# A helical minibinder for a leucine-zipper lipoprotein

The binder covered a long, largely helical face of the lipoprotein leucine-zipper domain-containing protein. This surface had aromatic side chains at one end, a hydrophobic stripe flanked by charges in the middle, and a flat stretch of alanines and asparagines at the other end.

Target: MNKHLTTARTLGVAILATLSLGACATYDDEFATINSRLDQLDAQVQSAAQNAQAANQSATRANQRLDSIEGRIQQLETQPARRPRG

Starting binder: SERVIRNIIRNLRSILRDIRDFRRATRRLKKSVAGSKKMVKIAEAAIAFLNELESIAEDSRDSLEAILA

Modelled complex:
């Protein structure tokens, strides 16, 4: 799970470090734009992936709780006494 | 809730569109700087980074779509 995030971050840092050193003065504006857009996309992907992971975990917990509730309902349905409503 | 998951999927699809558009633009820049091996390598590194971001976004989208299935 974190392998992809770590790999993308490592590549991003390497690209940013290379551009930050100013080794490519002839095309600085073009590569500064690329670097800025990559950083924006990186932030968006990381945020969306974290939200997706949180949603997946929440769905898993909800399913586990529903399974537990269903078991408790079945227990109540097999009880011999019917509770009168007052 | 399914609505929250669907919203995240919609966001991921938008991000994937942006990644693909930017990769196309970066490939055009790579052609523009073809006379410099150094600049070509930097453009290729940016493309490789976009490919990794695409993979992350696609995996996240696929994981959520499996929940809704």
């Amino acid at each position: 799970m974190n392998k992809h995030l770590t790999t993308a971050r490592t590549l991003g840092v390497a690209i940013l470090a290379t551009l930050s050193l100013g080794a490519c003065a002839t095309y600085d504006d073009e590569f500064a734009t690329i670097n800025s857009r990559l950083d924006q996309l990186d932030a968006q992907v990381q945020s969306a992936a974290q939200n997706a992971q949180a949603a997946n975990q929440s769905a898993t917990r909800a399913n586990q709780r529903l399974d537990s509730i269903e078991g408790r309902i079945q227990q109540l349905e097999t009880q011999p006494a019917r509770r009168p409503r007052g | 809730s399914e609505r929250v998951i669907r919203n995240i999927i919609r966001n991921l699809r938008s991000i994937l569109r942006d990644i693909r558009d930017f990769r196309r633009a970066t490939r055009r820049l790579k052609k523009s700087v073809a006379g410099s091996k150094k600049m070509v390598k930097i453009a290729e590194a940016a493309i490789a980074f976009l490919n990794e971001l695409e993979s992350i976004a696609e995996d996240s989208r696929d994981s959520l779509e499996a929940i809704l299935a």

The binder's 69 residues formed two helices, both lying against the target. Each round applied replacements to the parent sequence, meaning the best design up to that point. All structures and binding effects came from calculation rather than experiment.

## Round 1: L29G/A46G

L29G/A46G was predicted to bind far more weakly than the starting sequence and was dropped. Binder L29, in helix 1, had rested against target E30, F31 and I34, while A46 in helix 2 made only glancing contact. The variant could not be placed reliably. Glycine removes packing surface and destabilizes helices, and either effect may have contributed.

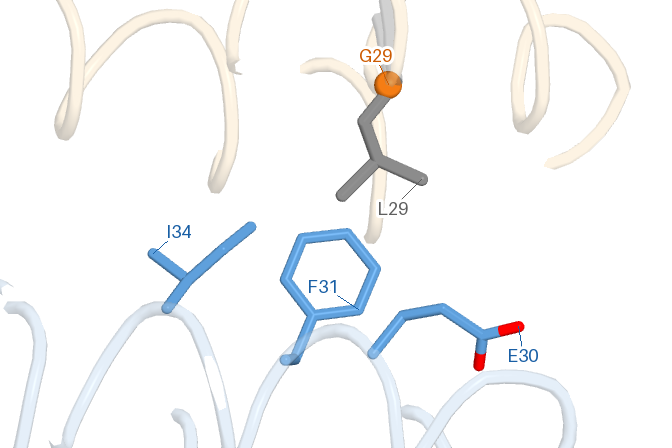
L29G laid onto the parent's pose near target E30, F31 and I34, with the old side chain gray, the new residue orange and target residues blue. Only one of the repeated predictions is pictured each time, with dashes for its possible hydrogen bonds; the discussion ignores those that don't recur across predictions.

## Round 2: F22Y/I42W

With F22Y/I42W, predicted binding was weaker, and the parent sequence stayed. Binder F22 had covered target I34, R37, L38 and L41, and binder I42 had met T18, L19 and F31. No dependable structure emerged, so a buried tyrosine hydroxyl or an oversized tryptophan remained only possible explanations.

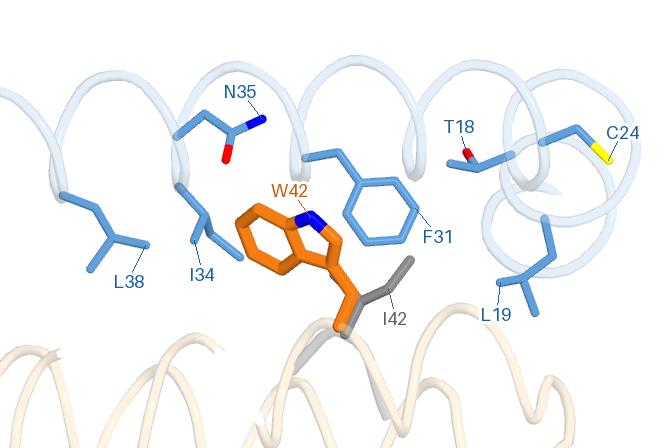
I42W among target residues including L19, F31, I34 and L38.

## Round 3: V33L/F49H

V33L/F49H left predicted binding about the same and was not kept. Leucine at binder position 33 only grazed target Y27, where valine had packed. Binder F49 had reached target A8, L11, G12, I15, L38 and D42, whereas histidine retained just L38. The phenylalanine's contacts toward the target's N-terminus therefore seemed to contribute little.

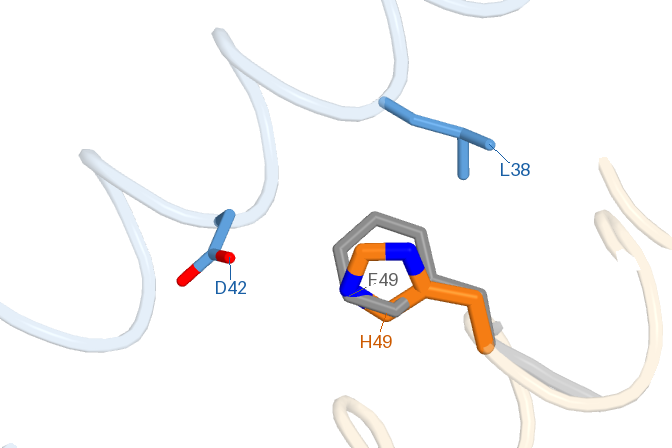
F49H beside target L38 and D42, with the parent laid onto the new pose.

## Round 4: A48L/L64Y

The A48L/L64Y variant was predicted to bind much more weakly and was discarded. Binder A48 had scarcely reached target L11, while binder L64 sat on target A52. A bulky ring may fit poorly where helices approach closely over alanine, but the variant's position was too uncertain to confirm this.

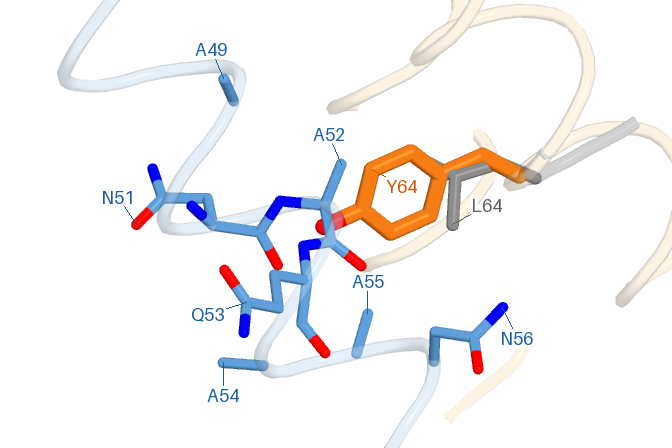
L64Y laid onto the parent's pose near target N51, A52, A55 and N56.

## Round 5: A25F/F49K

A25F/F49K was predicted to bind more tightly and became the parent sequence. Binder position 25, previously without steady contact, now brushed target I34. Binder K49 gave up the phenylalanine's N-terminal contacts but kept target L38 and formed a salt bridge with D42. Lysine plausibly suited this boundary, offering hydrocarbon to the leucine and positive charge to the aspartate, although the two replacements were not tested separately.

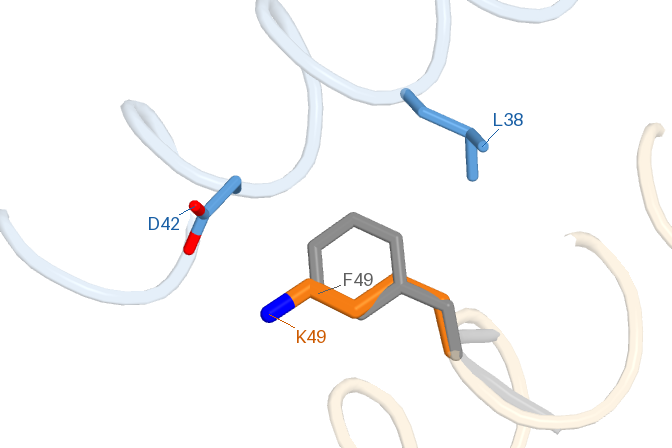
F49K beside target L38 and D42, with the earlier binder laid onto the new pose.

## Round 6: S32K/I42A

S32K/I42A tightened predicted binding, and both replacements were carried forward. Binder K32 lay against target Y27, which serine had hardly reached, and binder A42 still touched target F31. Binder F25, M39 and A43 gained packing on target I34, L19 and F31, respectively, while binder F22 lost target L38. A smaller residue at 42 may have let its neighbors settle closer, consistent with the poorer tryptophan-containing variant.

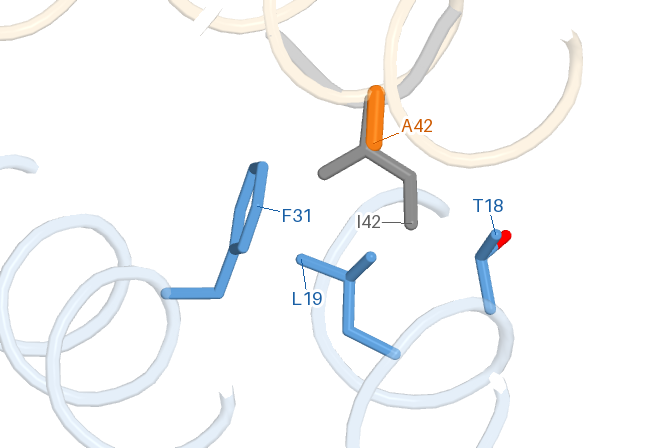
I42A near target T18, L19 and F31, with the earlier binder laid onto the new pose.

## Round 7: I15W/K49L

For I15W/K49L, predicted binding was far weaker, so the parent sequence stood. Binder W15 kept isoleucine's contact with target Q44, hydrogen-bonded to it and reached V45 and A48. Binder L49 still met target L38, but leucine cannot pair with a charge. Elsewhere contacts were both gained and lost, with binder I8 leaving target A52. These shifts did not readily explain so large a decline.

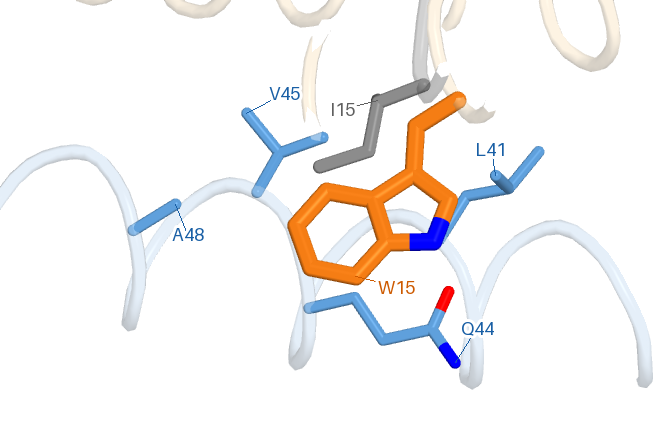
I15W with target L41, Q44, V45 and A48.

## Round 8: K38S/S63L

K38S/S63L made no appreciable difference to predicted binding and was set aside. In helix 2, serine at 38 lost lysine's contact with target T18, while leucine at 63 packed against target N56, which serine had only skimmed in this model. The effects may have been small or offsetting.

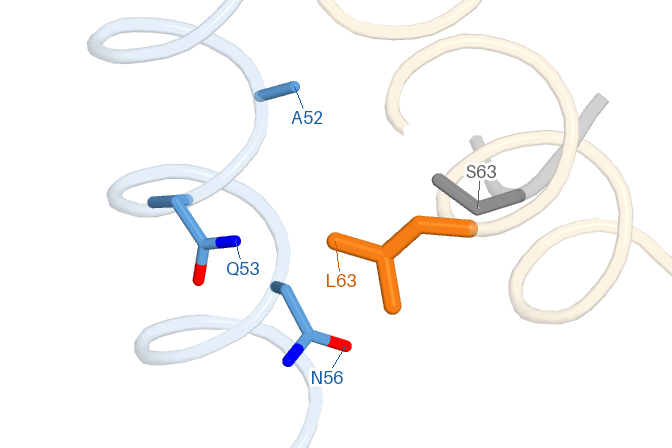
S63L with target A52, Q53 and N56.

## Round 9: F22E/L53K

F22E/L53K was predicted to bind about as tightly as the parent sequence, which was retained. Binder E22 formed a salt bridge with target R37, and binder K53 formed one with target D42. However, binder D18 lost its own bridge to R37, and position 53 no longer covered target V45. The new charge pairs apparently only made up for what was surrendered.

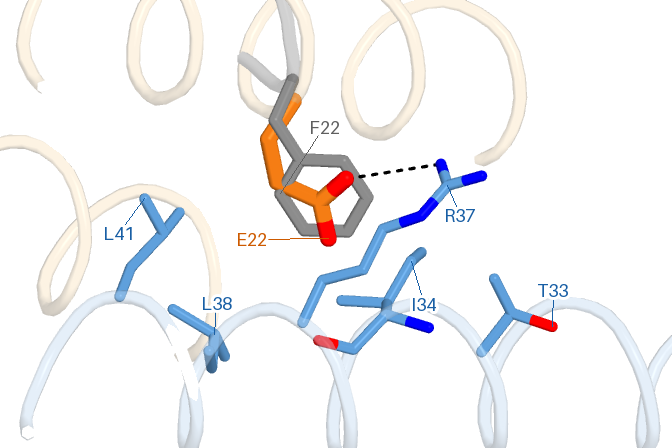
F22E with target T33, I34, R37, L38 and L41.

## Round 10: F22L/M39E

F22L/M39E gave tighter predicted binding and became the parent sequence. Binder L22 kept target I34 and R37 while releasing T33 and L41, and binder T26 gained contact with I34, perhaps because the ring was gone. Binder E39 kept target F31, lost L19 and C24, and approached the similarly charged D28. Binder D18 also lost its bridge to target R37, so the contacts did not fully account for the gain.

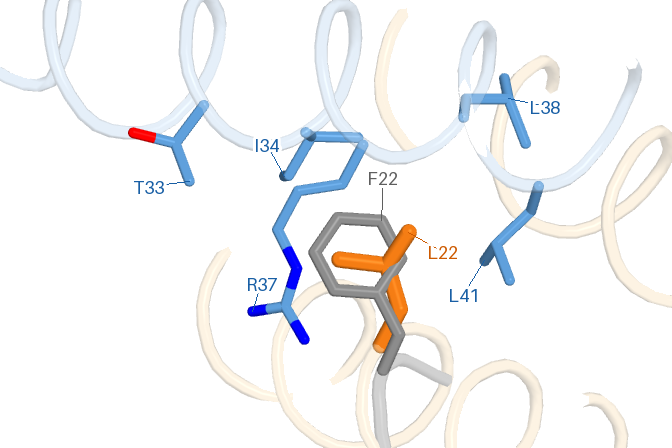
F22L with target T33, I34, R37, L38 and L41.

## Round 11: K32Y/L53R

K32Y/L53R was predicted to bind more weakly and was not adopted. Binder position 32 switched from target Y27 to L19. Binder R53 paired with target D42 but abandoned L41 and V45, and the binder's K49 salt bridge and S63 hydrogen bond disappeared. As with lysine at 53, a charge pair seemed to come at the expense of existing interactions.

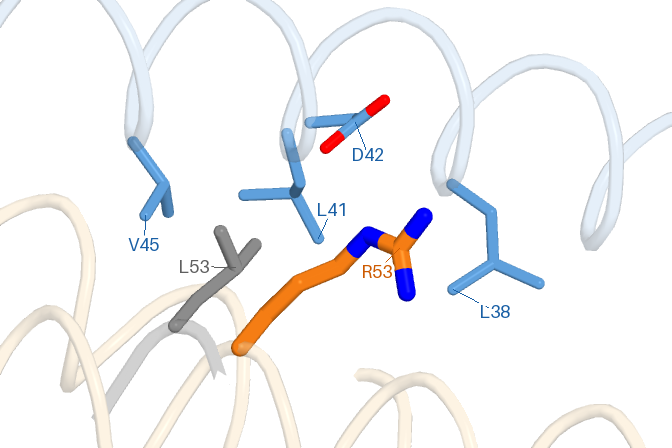
L53R with target L38, L41, D42 and V45.

## Round 12: D18N/L64F

D18N/L64F greatly weakened predicted binding and was rejected. Binder position 18 remained marginal beside target L41, while F64 kept target A52 and added A55. At the opposite end, binder V33 and A43 lost target F31. Together with round 4, this suggested that a ring at 64 disturbed the binder's seating, though D18N could also have mattered.

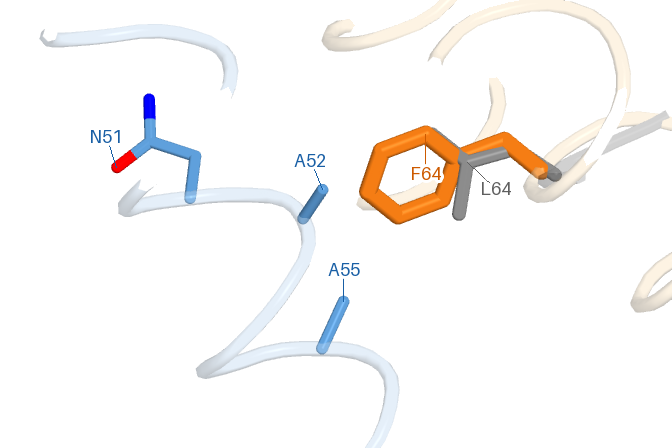
L64F near target N51, A52 and A55, with the parent laid onto the new pose.

## Round 13: T26A/E39M

After T26A/E39M, predicted binding was essentially unchanged, and the parent sequence remained. Binder A26 had less contact with target I34 than threonine did. Methionine at 39 removed the like-charge pairing with target D28 and regained C24, while binder K49 lost its salt bridge. This neutral reversal hinted that glutamate at 39 was dispensable.

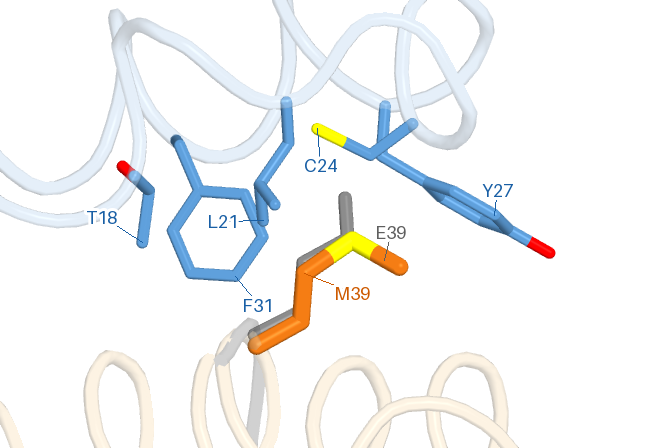
E39M near target C24, Y27 and F31, with the parent laid onto the new pose.

## Round 14: L12K/V33I

The L12K/V33I pair was predicted to bind far more weakly and was dropped. Binder I33 preserved valine's contacts with target Y27 and F31. Binder K12 stayed on target A48 and hydrogen-bonded to its backbone, but binder I8 lost target A52. Placing a charge against this nonpolar patch was the likelier cost, although it was not isolated.

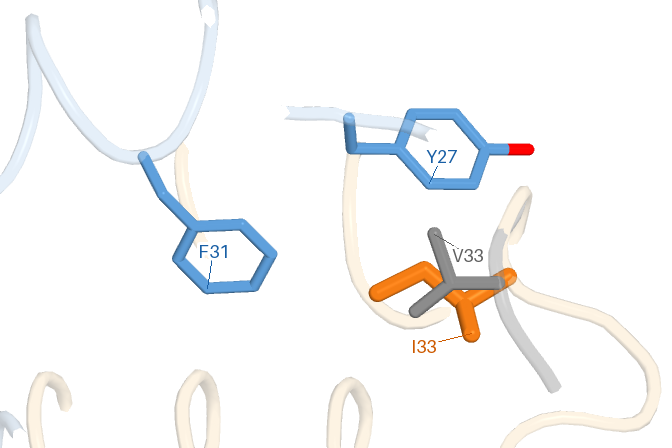
V33I beside target Y27 and F31, with the parent laid onto the new pose.

## Round 15: L29I/K32M

L29I/K32M roughly matched the parent sequence in predicted binding and was not kept. Binder I29 held target E30 and F31 while trading Y27 for I34. Binder M32 lay against target Y27 as lysine had, suggesting that this contact depended more on a long, flexible chain than on charge.

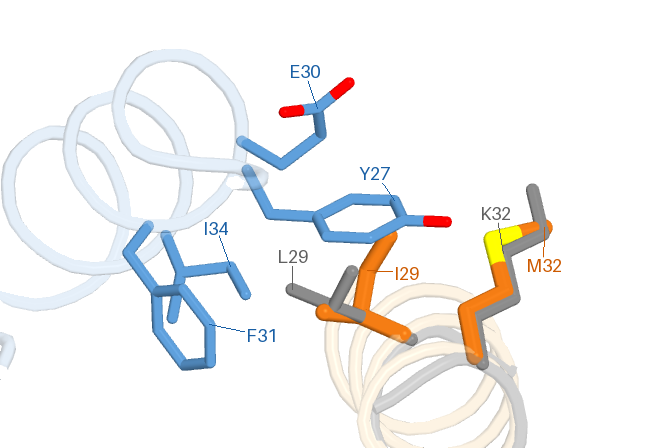
L29I/K32M near target Y27, E30, F31 and I34, with the parent laid onto the new pose.

## Round 16: A43L/S60N

With A43L/S60N, predicted binding held steady, as did the parent sequence. Binder L43 kept alanine's contact with target F31, but neighboring A42 lost its own. Binder N60 met target A49 and A52 more fully than serine had, and binder L22 gained target L41. The added contact brought no evident benefit.

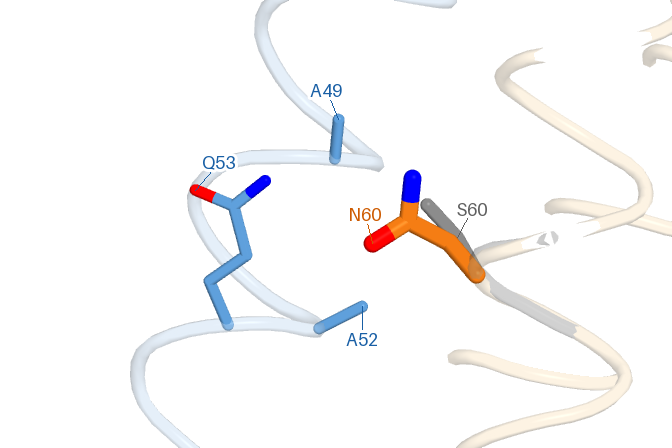
S60N near target A49, A52 and Q53, with the parent laid onto the new pose.

## Round 17: T26K/L50K

T26K/L50K was predicted to bind much more weakly and was discarded. Binder T26 and L50 had covered target I34 and L38, respectively, in the hydrophobic stripe. No trustworthy arrangement was obtained for the variant, but burying lysines there would probably strip water from their charges without compensation.

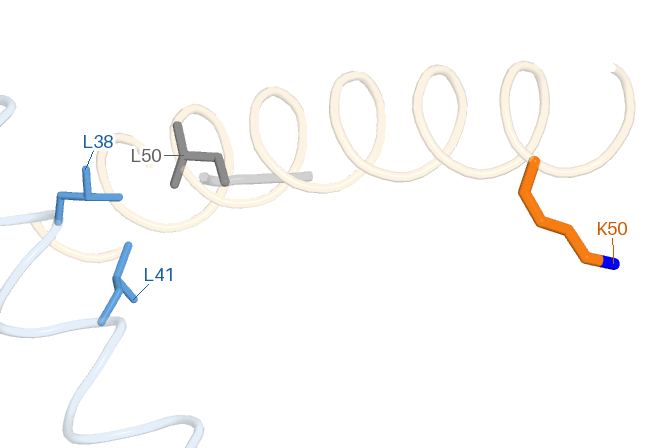
L50K laid onto the parent's pose near target L38 and L41.

## Round 18: R6K/R23K

R6K/R23K left predicted binding much as it was and was not adopted. Neither helix 1 position touched the target consistently, before or after, and both replacements preserved positive charge.

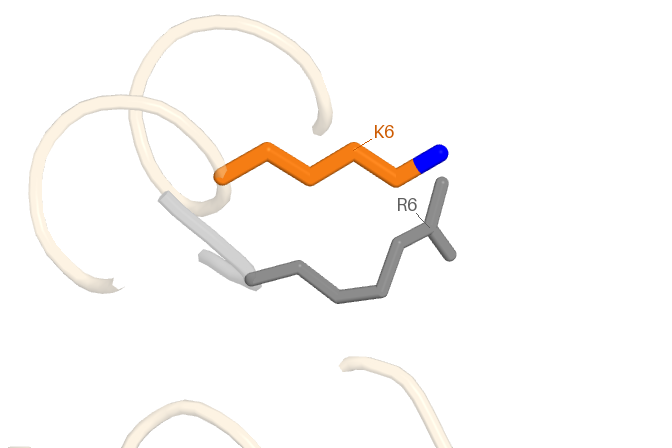
R6K, with no target residue near enough to be drawn.

## What the target favored

The best design was the parent sequence from round 10, carrying F22L/A25F/S32K/M39E/I42A/F49K. It was predicted to bind far more tightly than the starting binder, with a confidently modelled interface.

Final binder: SERVIRNIIRNLRSILRDIRDLRRFTRRLKKKVAGSKKEVKAAEAAIAKLNELESIAEDSRDSLEAILA

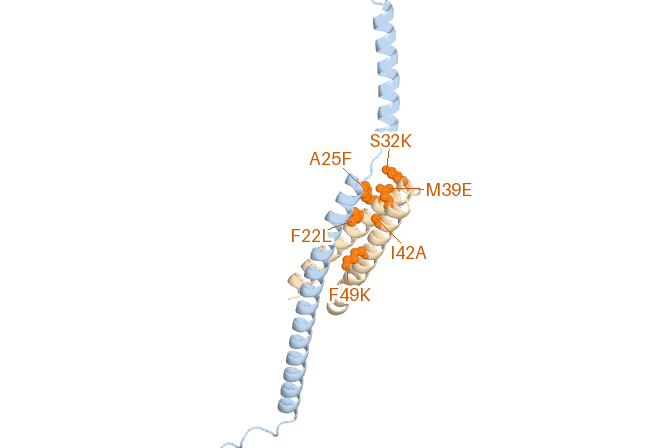
The final complex, with the target pale blue, the binder pale orange and side chains that differ from the start as orange spheres.

The predictions favored a continuous, mostly aliphatic binder face. Binder I8, L12, I15, L64 and I67 covered the target from Q44 to A59, where binder S63 hydrogen-bonded to N56. Binder I19, L50, L53 and I56 covered target L38, L41 and V45, while binder L22, F25 and T26 gathered around target I34. Against target Y27 and F31, the preferred binder had branched hydrophobic residues at 29 and 33, a long flexible chain at 32 and a small residue at 42. Charge appeared best placed at the stripe's edge, where binder K49 could reach target D42.

Because replacements came in pairs, these preferences remained inferences. The predictions argued against glycine within the helices, large rings at binder positions 15, 42 and 64, and lysine at 12, 26 or 50. They gave no reason to trade established hydrophobic packing at 53 for another salt bridge.